Scientist: The target is the YolD-like protein from Brevibacillus: MAKKIDDLFGSMRMILPEYKAEIQRMSADRDLEPRPNVDEADFDEACFRIYDSTQYDYAITVKWFREMRRGLGVFETDWGVVKEIDAVRKRFKLVSDWDAKWIRIEDVVSVTK

The starting antibody Fv, numbered sequentially along each chain, is: VH: QVQLVQSGAEVKKPGSSVKVSCKASGGTINDHRVSWVRQAPGQGLEWMGWIFAIIDIANYAQKFQGRVIITADESSNTAYMELNSLKSEDTAVYYCAKAEYEAVLVNGKLVYLTLAIWGQGTMVTVSS VL: DIVLTQTPLSLPVSLGDQASISCRSSQSFVDSYGNYRFHWYLQKPGQSPKLLIYKASNRASGVPDRFSGSGSGTDFTLKISRVEAEDLGVYFCSQTNESYQYTFGAGTKLELK

Structure prediction before any mutation:
Amino acid sequence: MAKKIDDLFGSMRMILPEYKAEIQRMSADRDLEPRPNVDEADFDEACFRIYDSTQYDYAITVKWFREMRRGLGVFETDWGVVKEIDAVRKRFKLVSDWDAKWIRIEDVVSVTK
Amino acid sequence: QVQLVQSGAEVKKPGSSVKVSCKASGGTINDHRVSWVRQAPGQGLEWMGWIFAIIDIANYAQKFQGRVIITADESSNTAYMELNSLKSEDTAVYYCAKAEYEAVLVNGKLVYLTLAIWGQGTMVTVSS
Amino acid sequence: DIVLTQTPLSLPVSLGDQASISCRSSQSFVDSYGNYRFHWYLQKPGQSPKLLIYKASNRASGVPDRFSGSGSGTDFTLKISRVEAEDLGVYFCSQTNESYQYTFGAGTKLELK
Repeated sequence: MAKKIDDLFGSMRMILPEYKAEIQRMSADRDLEPRPNVDEADFDEACFRIYDSTQYDYAITVKWFREMRRGLGVFETDWGVVKEIDAVRKRFKLVSDWDAKWIRIEDVVSVTK
Repeated sequence: QVQLVQSGAEVKKPGSSVKVSCKASGGTINDHRVSWVRQAPGQGLEWMGWIFAIIDIANYAQKFQGRVIITADESSNTAYMELNSLKSEDTAVYYCAKAEYEAVLVNGKLVYLTLAIWGQGTMVTVSS
Repeated sequence: DIVLTQTPLSLPVSLGDQASISCRSSQSFVDSYGNYRFHWYLQKPGQSPKLLIYKASNRASGVPDRFSGSGSGTDFTLKISRVEAEDLGVYFCSQTNESYQYTFGAGTKLELK
């Protein structure tokens, strides 16, 4: 289970908006995890892979921590090509055919191809 | 062998700014984050911030947020630290430092050594 | 907000003595590999700091085996089994937080009686 979460989404699900809000409320109170202390070498490596994606337009899988309360949050995983690095806001834009999102560099846990 | 060579000593007046350089040789400035650490005379070490040159992102200690600007120029293989609105308590030796992988394998792996390579230090004196 | 408290601040010794330096952190940081993000540096007179011990207990290359690091949680110790003249200087503990920021202790000056 945890290994699959690192590399790919689970099953895709269609969630009605009213159910999404209820699920988020329940999950936010029970499933929060502490912010991980990612090893410095792994952080430097992840930043290199994010940079390389901008240069060579290859897709990467990014796992990151989404903070929801102070020091507590959930892990997210997504796939895409890094299209932009915003040095001022310390974030990068991960883009796929169906999604585009900004992820903070300091929230990155791992980057894999 | 990577070396970090810093610019020379400076004497500054209160309210002015200083910009210290840190040039890498025998390696590159952008392979790891470059930190700036200062040491007031007879005092301990104080981390100021880092730059990761390859992605051009800096991180600052809260104490220096708004007064320090850390940058890098990959073409000259040099990192810079600029400290503004200088006060007498900013009198210190300013070091740049970066991580380095161990030259030899330990159990078949390269070992990441945090803040292992240090520049020689730059004395900045702030006096009237 | 990390505070590293070193004791003692001054440690007078004779050559050949055993020396012990303590460092207490206000917070513990353990990475995903189970390693403490805690390190020891030596600054000899007139020199830049030098890494001695990384991840609490590992000697950097070229560091003599008379140096040993130990500890867990928030309490860490550096020991020198037999002090030599080249060991004199100021010892700093250091810790890296979850945002890859560094904190140093105030230092312990190892000096001759």

Colleague: Every structure and binding effect we discuss is a computed prediction, not a measurement.

Scientist: The first candidate combines heavy-chain I57L, A99R and E100Q with light-chain T96I. How does it fare?

Colleague: It is predicted to be beneficial and becomes the parent sequence. Heavy-chain A99 has no lasting contact, whereas arginine reaches target E40 and D44 and forms salt bridges with both. Heavy-chain L57 still rests against target K90 and I105 but leaves A87. Heavy-chain 100 stays out of contact, and light-chain 96 stays against target E40. Matching an acidic helix with positive charge plausibly helps, though no substitution is isolated.

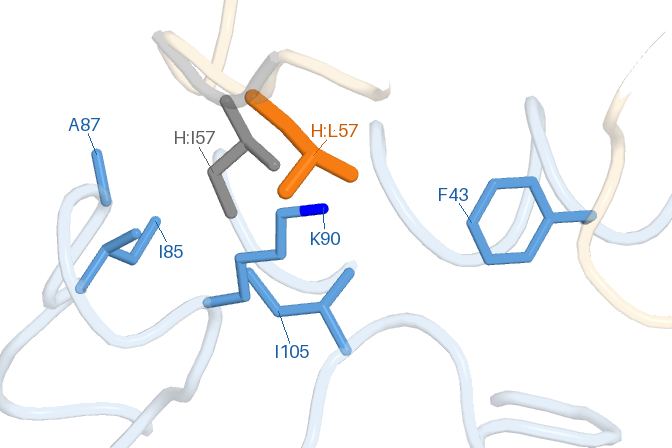
Heavy-chain I57L, with the old side chain gray, the new one orange, and target residues including A87, K90 and I105 blue. Throughout, dashed lines are the polar contacts of just the one model drawn; the text follows the consensus of the predictions, so the two can differ.

Scientist: What about light-chain S32Y and Y102T?

Colleague: The calculation strongly disfavors them. Light-chain S32 only grazes target N37, while tyrosine there lies against target P36. At light-chain 102, however, threonine loses tyrosine's hydrogen bond to target E40, probably because its hydroxyl sits on too short a side chain.

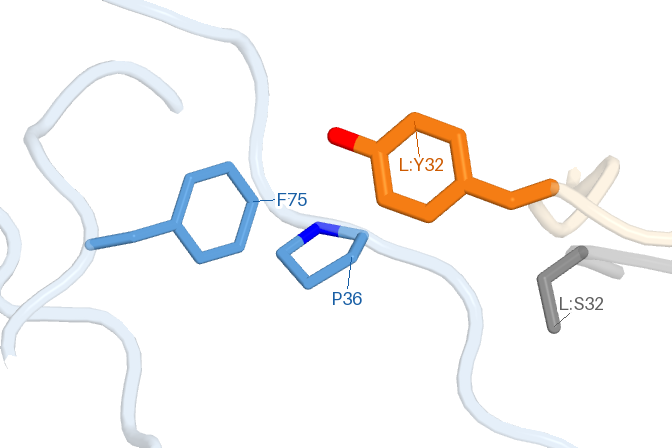
Light-chain S32Y with target P36 and F75.

Scientist: And light-chain F29M with Y100N?

Colleague: That pair is predicted to be very harmful. Light-chain F29 sits against target N37, and light-chain Y100 against target F43, but their replacements make only glancing contacts. The hydrogen bond from heavy-chain N59 to target E106 also disappears. Losing two broad aromatic surfaces probably loosens the fit.

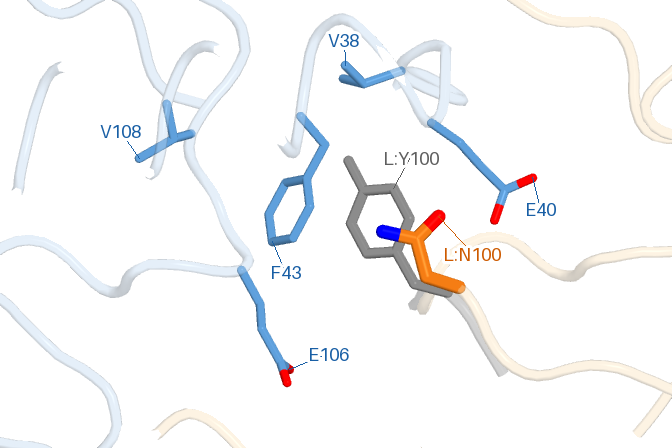
Light-chain Y100N with target V38, E40 and F43.

Scientist: Suppose we make heavy-chain D31R and light-chain Y102R.

Colleague: This is predicted to boost binding, and both enter the parent sequence. Heavy-chain D31 hardly reaches target F48; arginine lies against that ring and forms a salt bridge with target E45. Light-chain R102 replaces a hydrogen bond to target E40 with a salt bridge, while heavy-chain R99 gives up its own bridge to that glutamate. Both new charges suit the acidic surface, but they need not contribute equally.

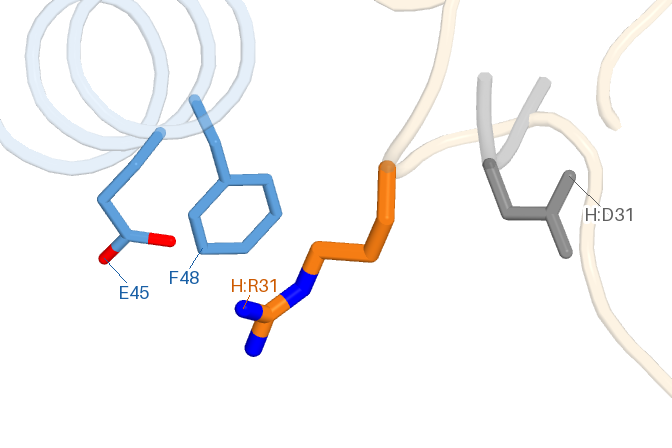
Heavy-chain D31R with target E45 and F48.

Scientist: How do heavy-chain D56S and Y112A do alongside light-chain F29W and Y100K?

Colleague: They are predicted to diminish binding sharply. Heavy-chain 56 keeps its contact with target A87, as light-chain 29 does with target N37. But alanine at heavy-chain 112 nearly loses target A41, and lysine at light-chain 100 retains target F43 without V38. Removing the two tyrosine rings is a plausible cost.

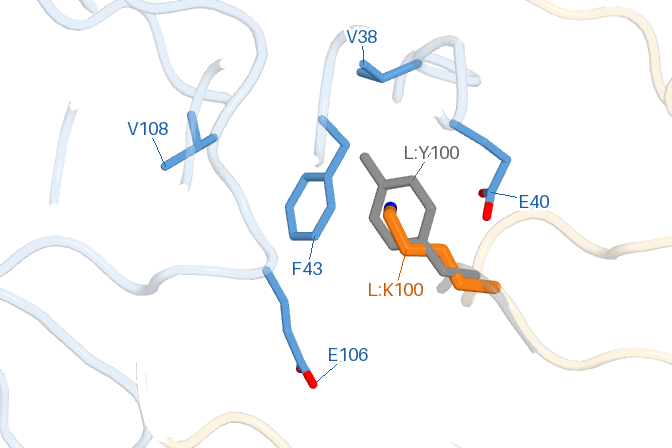
Light-chain Y100K with target V38, E40 and F43.

Scientist: Take heavy-chain A58E with light-chain F29Q, D31Q and Y100R.

Colleague: The set is predicted to be highly damaging. Heavy-chain 58 loses its backbone hydrogen bond to target K90, and light-chain 29 lets go of target N37. Light-chain Q31 removes a negative charge beside target D39, and light-chain R100 trades contact with target V38 for a salt bridge to E40. Better charge matching apparently cannot make up for the lost contacts.

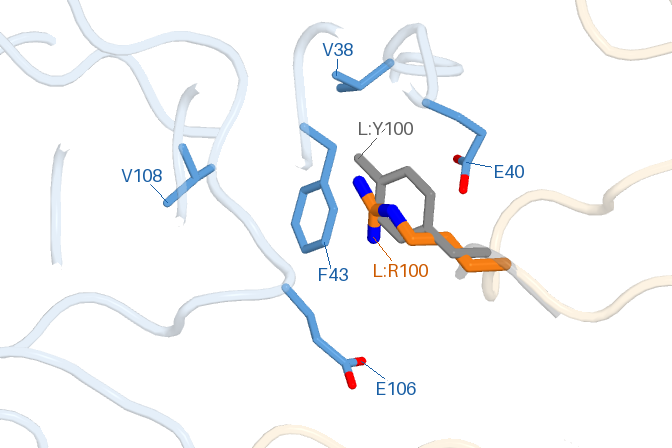
Light-chain Y100R with target V38, E40 and F43.

Scientist: What happens with heavy-chain L57T and R99E plus light-chain F29Y and R102D?

Colleague: They are heavily disfavored by the calculation. No reliable pose emerges, so the new contacts are unknown. In the parent sequence, heavy-chain R99 pairs with target D44 and light-chain R102 with target E40. Reversing both charges would presumably set carboxylates against carboxylates.

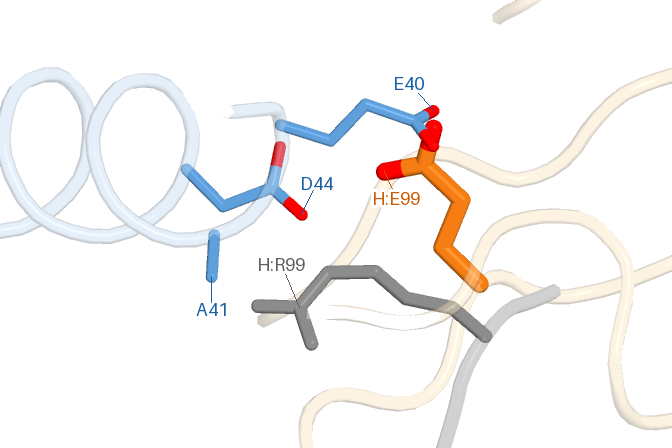
Heavy-chain R99E, with the variant laid onto the parent's pose, beside target E40, A41 and D44.

Scientist: And heavy-chain R31P with light-chain S32Y?

Colleague: This candidate is predicted to be very harmful. Proline keeps the contact with target F48 but loses the salt bridge to E45. Light-chain 32 goes from grazing target N37 to sharing a backbone hydrogen bond with it. The cost could lie in the lost charge, proline's constraint on the loop, or the bulky tyrosine, which has now appeared in two disfavored candidates.

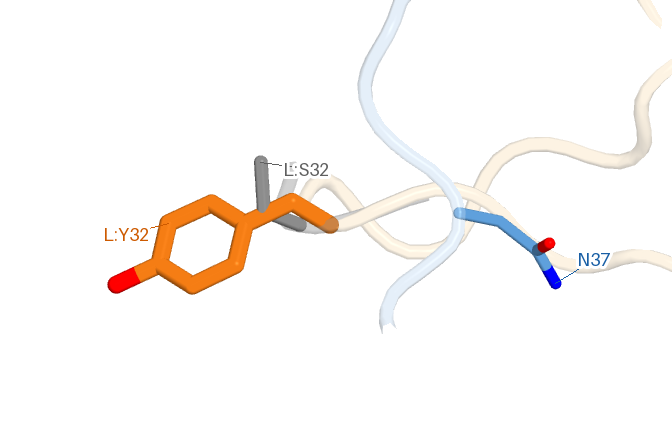
Light-chain S32Y with target N37.

Scientist: What if heavy-chain R31D and R99A restore those two starting residues?

Colleague: The change is predicted to be neutral, and the parent sequence keeps its arginines. The salt bridges to target E45 and D44 vanish, while heavy-chain Y112 gains a hydrogen bond to target D44 and heavy-chain F52 regains target F48, perhaps compensating. These two arginines thus look dispensable, which suggests that light-chain R102 matters more, and that lost charge alone does not explain the proline candidate.

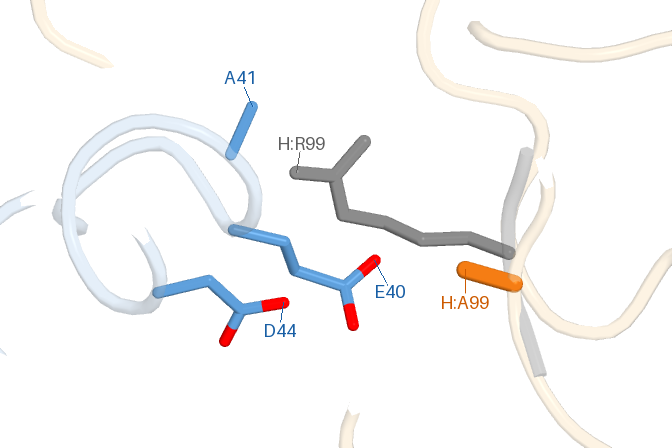
Heavy-chain R99A with target E40, A41 and D44.

Scientist: Consider heavy-chain F52R, I55F and N59I with light-chain Y100Q.

Colleague: The calculation strongly disfavors it, and the pose shifts. Heavy-chain R52 forms a salt bridge with target D44, while heavy-chain F55 leaves target C47 and Y51 for K90 and F92. Heavy-chain I59 cannot keep the hydrogen bond to target E106, and light-chain Q100 loses target V38 and F43. The new contacts seem a poor exchange for the old arrangement.

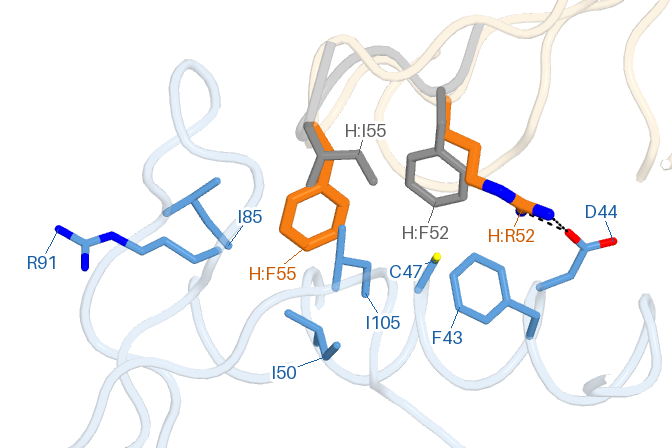
Heavy-chain I55F and F52R, with the old binder laid onto the new pose, among target F43, D44, C47, I85 and I105.

Scientist: How about heavy-chain R31V and A58D with light-chain F29T and R102E?

Colleague: Together they are predicted to diminish binding greatly. Heavy-chain D58 adds a salt bridge to target K90 while keeping the backbone hydrogen bond. Yet heavy-chain V31 loses target E45 and F48, light-chain T29 scarcely meets target N37, and light-chain E102 loses the bridge to target E40. Placing an acid near that glutamate is a likely liability.

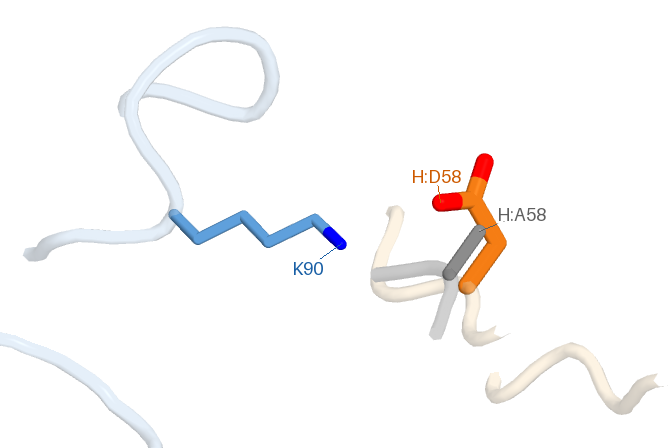
Heavy-chain A58D with target K90.

Scientist: What comes of heavy-chain R33W and light-chain D31N?

Colleague: They are predicted to be severely damaging, with no trustworthy pose to inspect. In the parent sequence, heavy-chain R33 bridges target E40 and D44 and leans on F43; tryptophan is bulky and cannot supply that charge. Light-chain D31N should ease repulsion from target D39, so I suspect the arginine's loss, though the two are not separated.

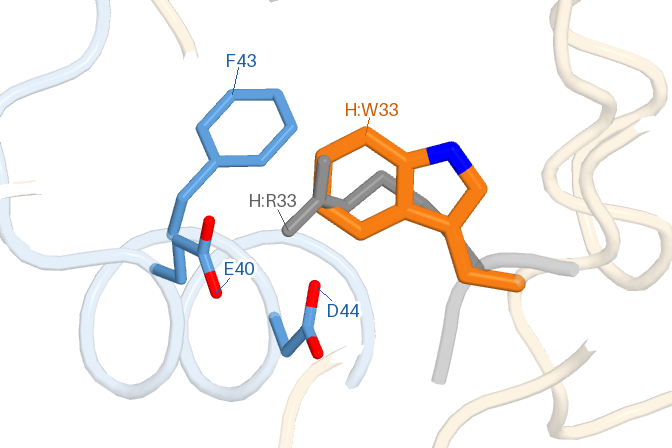
Heavy-chain R33W with target E40, F43 and D44.

Scientist: And light-chain F29L with R102V?

Colleague: Those are strongly disfavored by the calculation. Leucine loses the ring's contact with target N37, and valine loses the salt bridge to target E40. Neither holds any stable contact, suggesting that smaller aliphatic side chains lack the reach and chemistry for these polar partners.

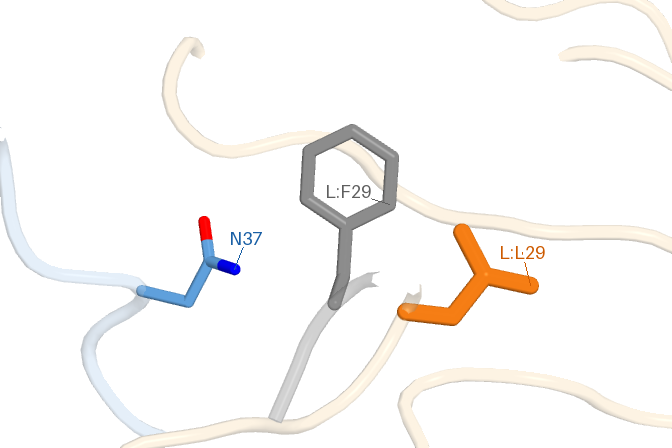
Light-chain F29L with target N37.

Scientist: Next come heavy-chain F52Y, D56E and R99F with light-chain E98D.

Colleague: This candidate is predicted to be deleterious, though less so than the previous one. Heavy-chain Y52 adds a hydrogen bond to the backbone of target D44, and light-chain 98 stays against target R35. Heavy-chain E56 largely loses target A87, and heavy-chain F99 loses target A41 and D44. Since alanine at heavy-chain 99 is tolerated in an earlier pair, the missing salt bridge is an incomplete explanation.

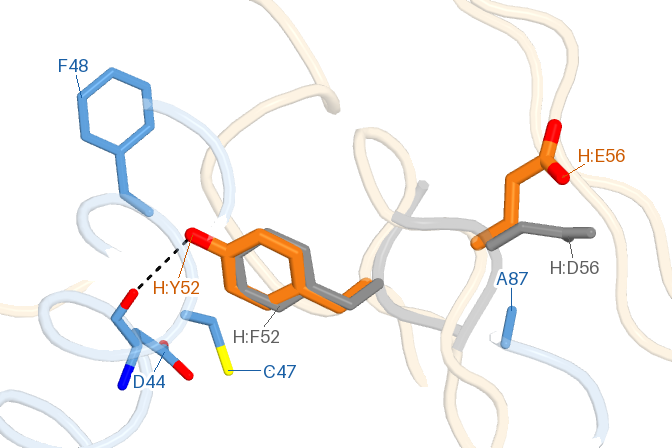
Heavy-chain F52Y and D56E, with the old binder laid onto the new pose, beside target D44, C47, F48 and A87.

Scientist: What of heavy-chain L57F and R99K with light-chain R37Y and I96T?

Colleague: The combination is predicted to be highly deleterious. Heavy-chain F57 adds contacts with target F43 and E106, and heavy-chain K99 preserves the bridge to target D44. Light-chain Y37 still bonds to the backbone of target V38 but loses target N37, while light-chain T96 loses target E40. Light-chain F29 also leaves target N37, so a poorer hold on that loop may contribute.

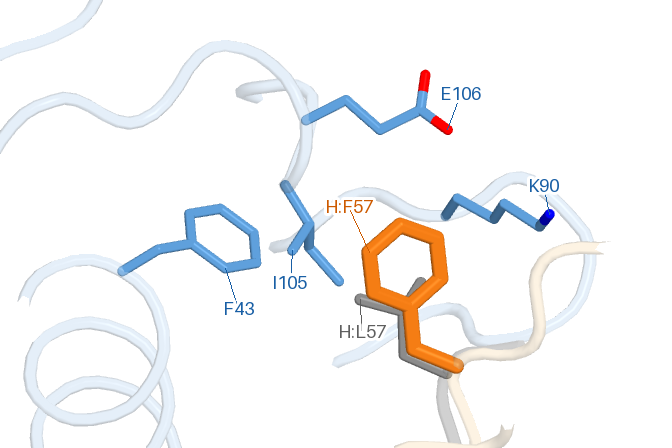
Heavy-chain L57F with target F43, K90, I105 and E106.

Scientist: Suppose the substitutions are heavy-chain T114H and light-chain V30N.

Colleague: They are predicted to be very damaging. Histidine loses threonine's hydrogen bond to target E40, while light-chain 30 keeps its backbone bond to target N37. Heavy-chain R99 switches from target D44 to E40, and heavy-chain Y112 leaves target A41. The larger histidine may disturb this network, although other hydrogen bonds form and the contacts do not settle the cause.

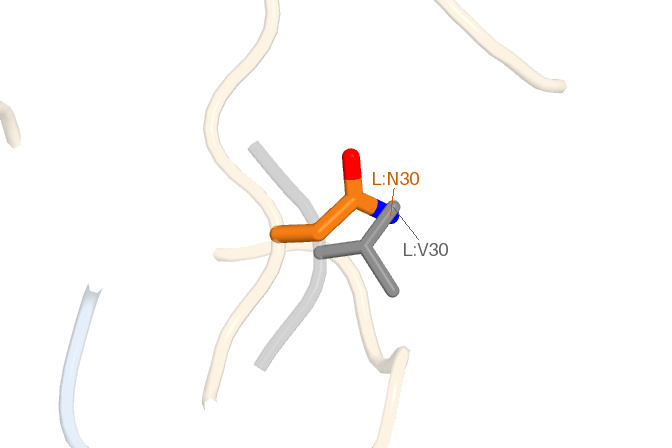
Light-chain V30N, with no target residue near enough to be drawn.

Scientist: How does heavy-chain I54V fare with light-chain F29H?

Colleague: The pair is predicted to be advantageous and joins the parent sequence. Valine keeps isoleucine's contact with target Y51. Histidine, like phenylalanine, lays a ring against target N37, but also hydrogen-bonds to it. The backbone bond to that asparagine passes from light-chain V30 to E98, and heavy-chain F52 regains target F48. A polar ring plausibly suits the amide, though either substitution could be responsible.

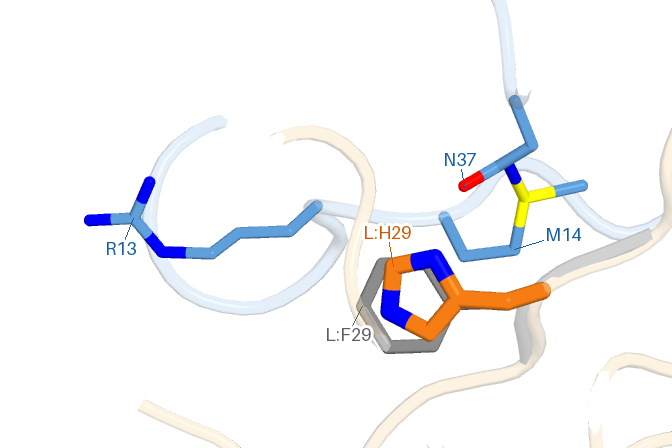
Light-chain F29H, with the old binder laid onto the new pose, beside target R13, M14 and N37.

Scientist: Which design is best overall?

Colleague: That one, which the calculation favors far above the start. It carries heavy-chain D31R, I54V, I57L, A99R and E100Q, and light-chain F29H, T96I and Y102R.

Its sequence is: VH: QVQLVQSGAEVKKPGSSVKVSCKASGGTINRHRVSWVRQAPGQGLEWMGWIFAVIDLANYAQKFQGRVIITADESSNTAYMELNSLKSEDTAVYYCAKRQYEAVLVNGKLVYLTLAIWGQGTMVTVSS VL: DIVLTQTPLSLPVSLGDQASISCRSSQSHVDSYGNYRFHWYLQKPGQSPKLLIYKASNRASGVPDRFSGSGSGTDFTLKISRVEAEDLGVYFCSQINESYQRTFGAGTKLELK

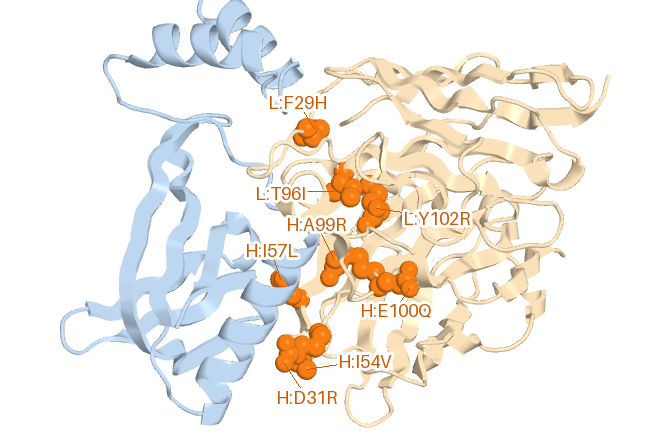
The whole final complex, with the target pale blue, the binder pale orange, and side chains that differ from the start as orange spheres.

Scientist: So what does this target want from a binder?

Colleague: The predictions favor positive charges and hydrogen-bond donors around target E40 and D44, especially arginine at heavy-chain 33 and light-chain 102, with a compact threonine at heavy-chain 114. The arginines at heavy-chain 31 and 99 fit but appear optional.

They also favor aromatic cover for target F43, from light-chain Y100 and heavy-chain W50. Hydrophobic residues at heavy-chain 52, 54, 55 and 57 cover target C47, F48, Y51, I85 and I105, flanked by hydrogen bonds from heavy-chain A58 and N59. The target loop around N37 is best served by light-chain H29 and R37.

Because the substitutions come in groups, these preferences are inferences. The calculation disfavors candidates that put acidic or short side chains at light-chain 102, remove the ring at light-chain 100, put tyrosine at light-chain 32, or gain a salt bridge while giving up packing across several positions.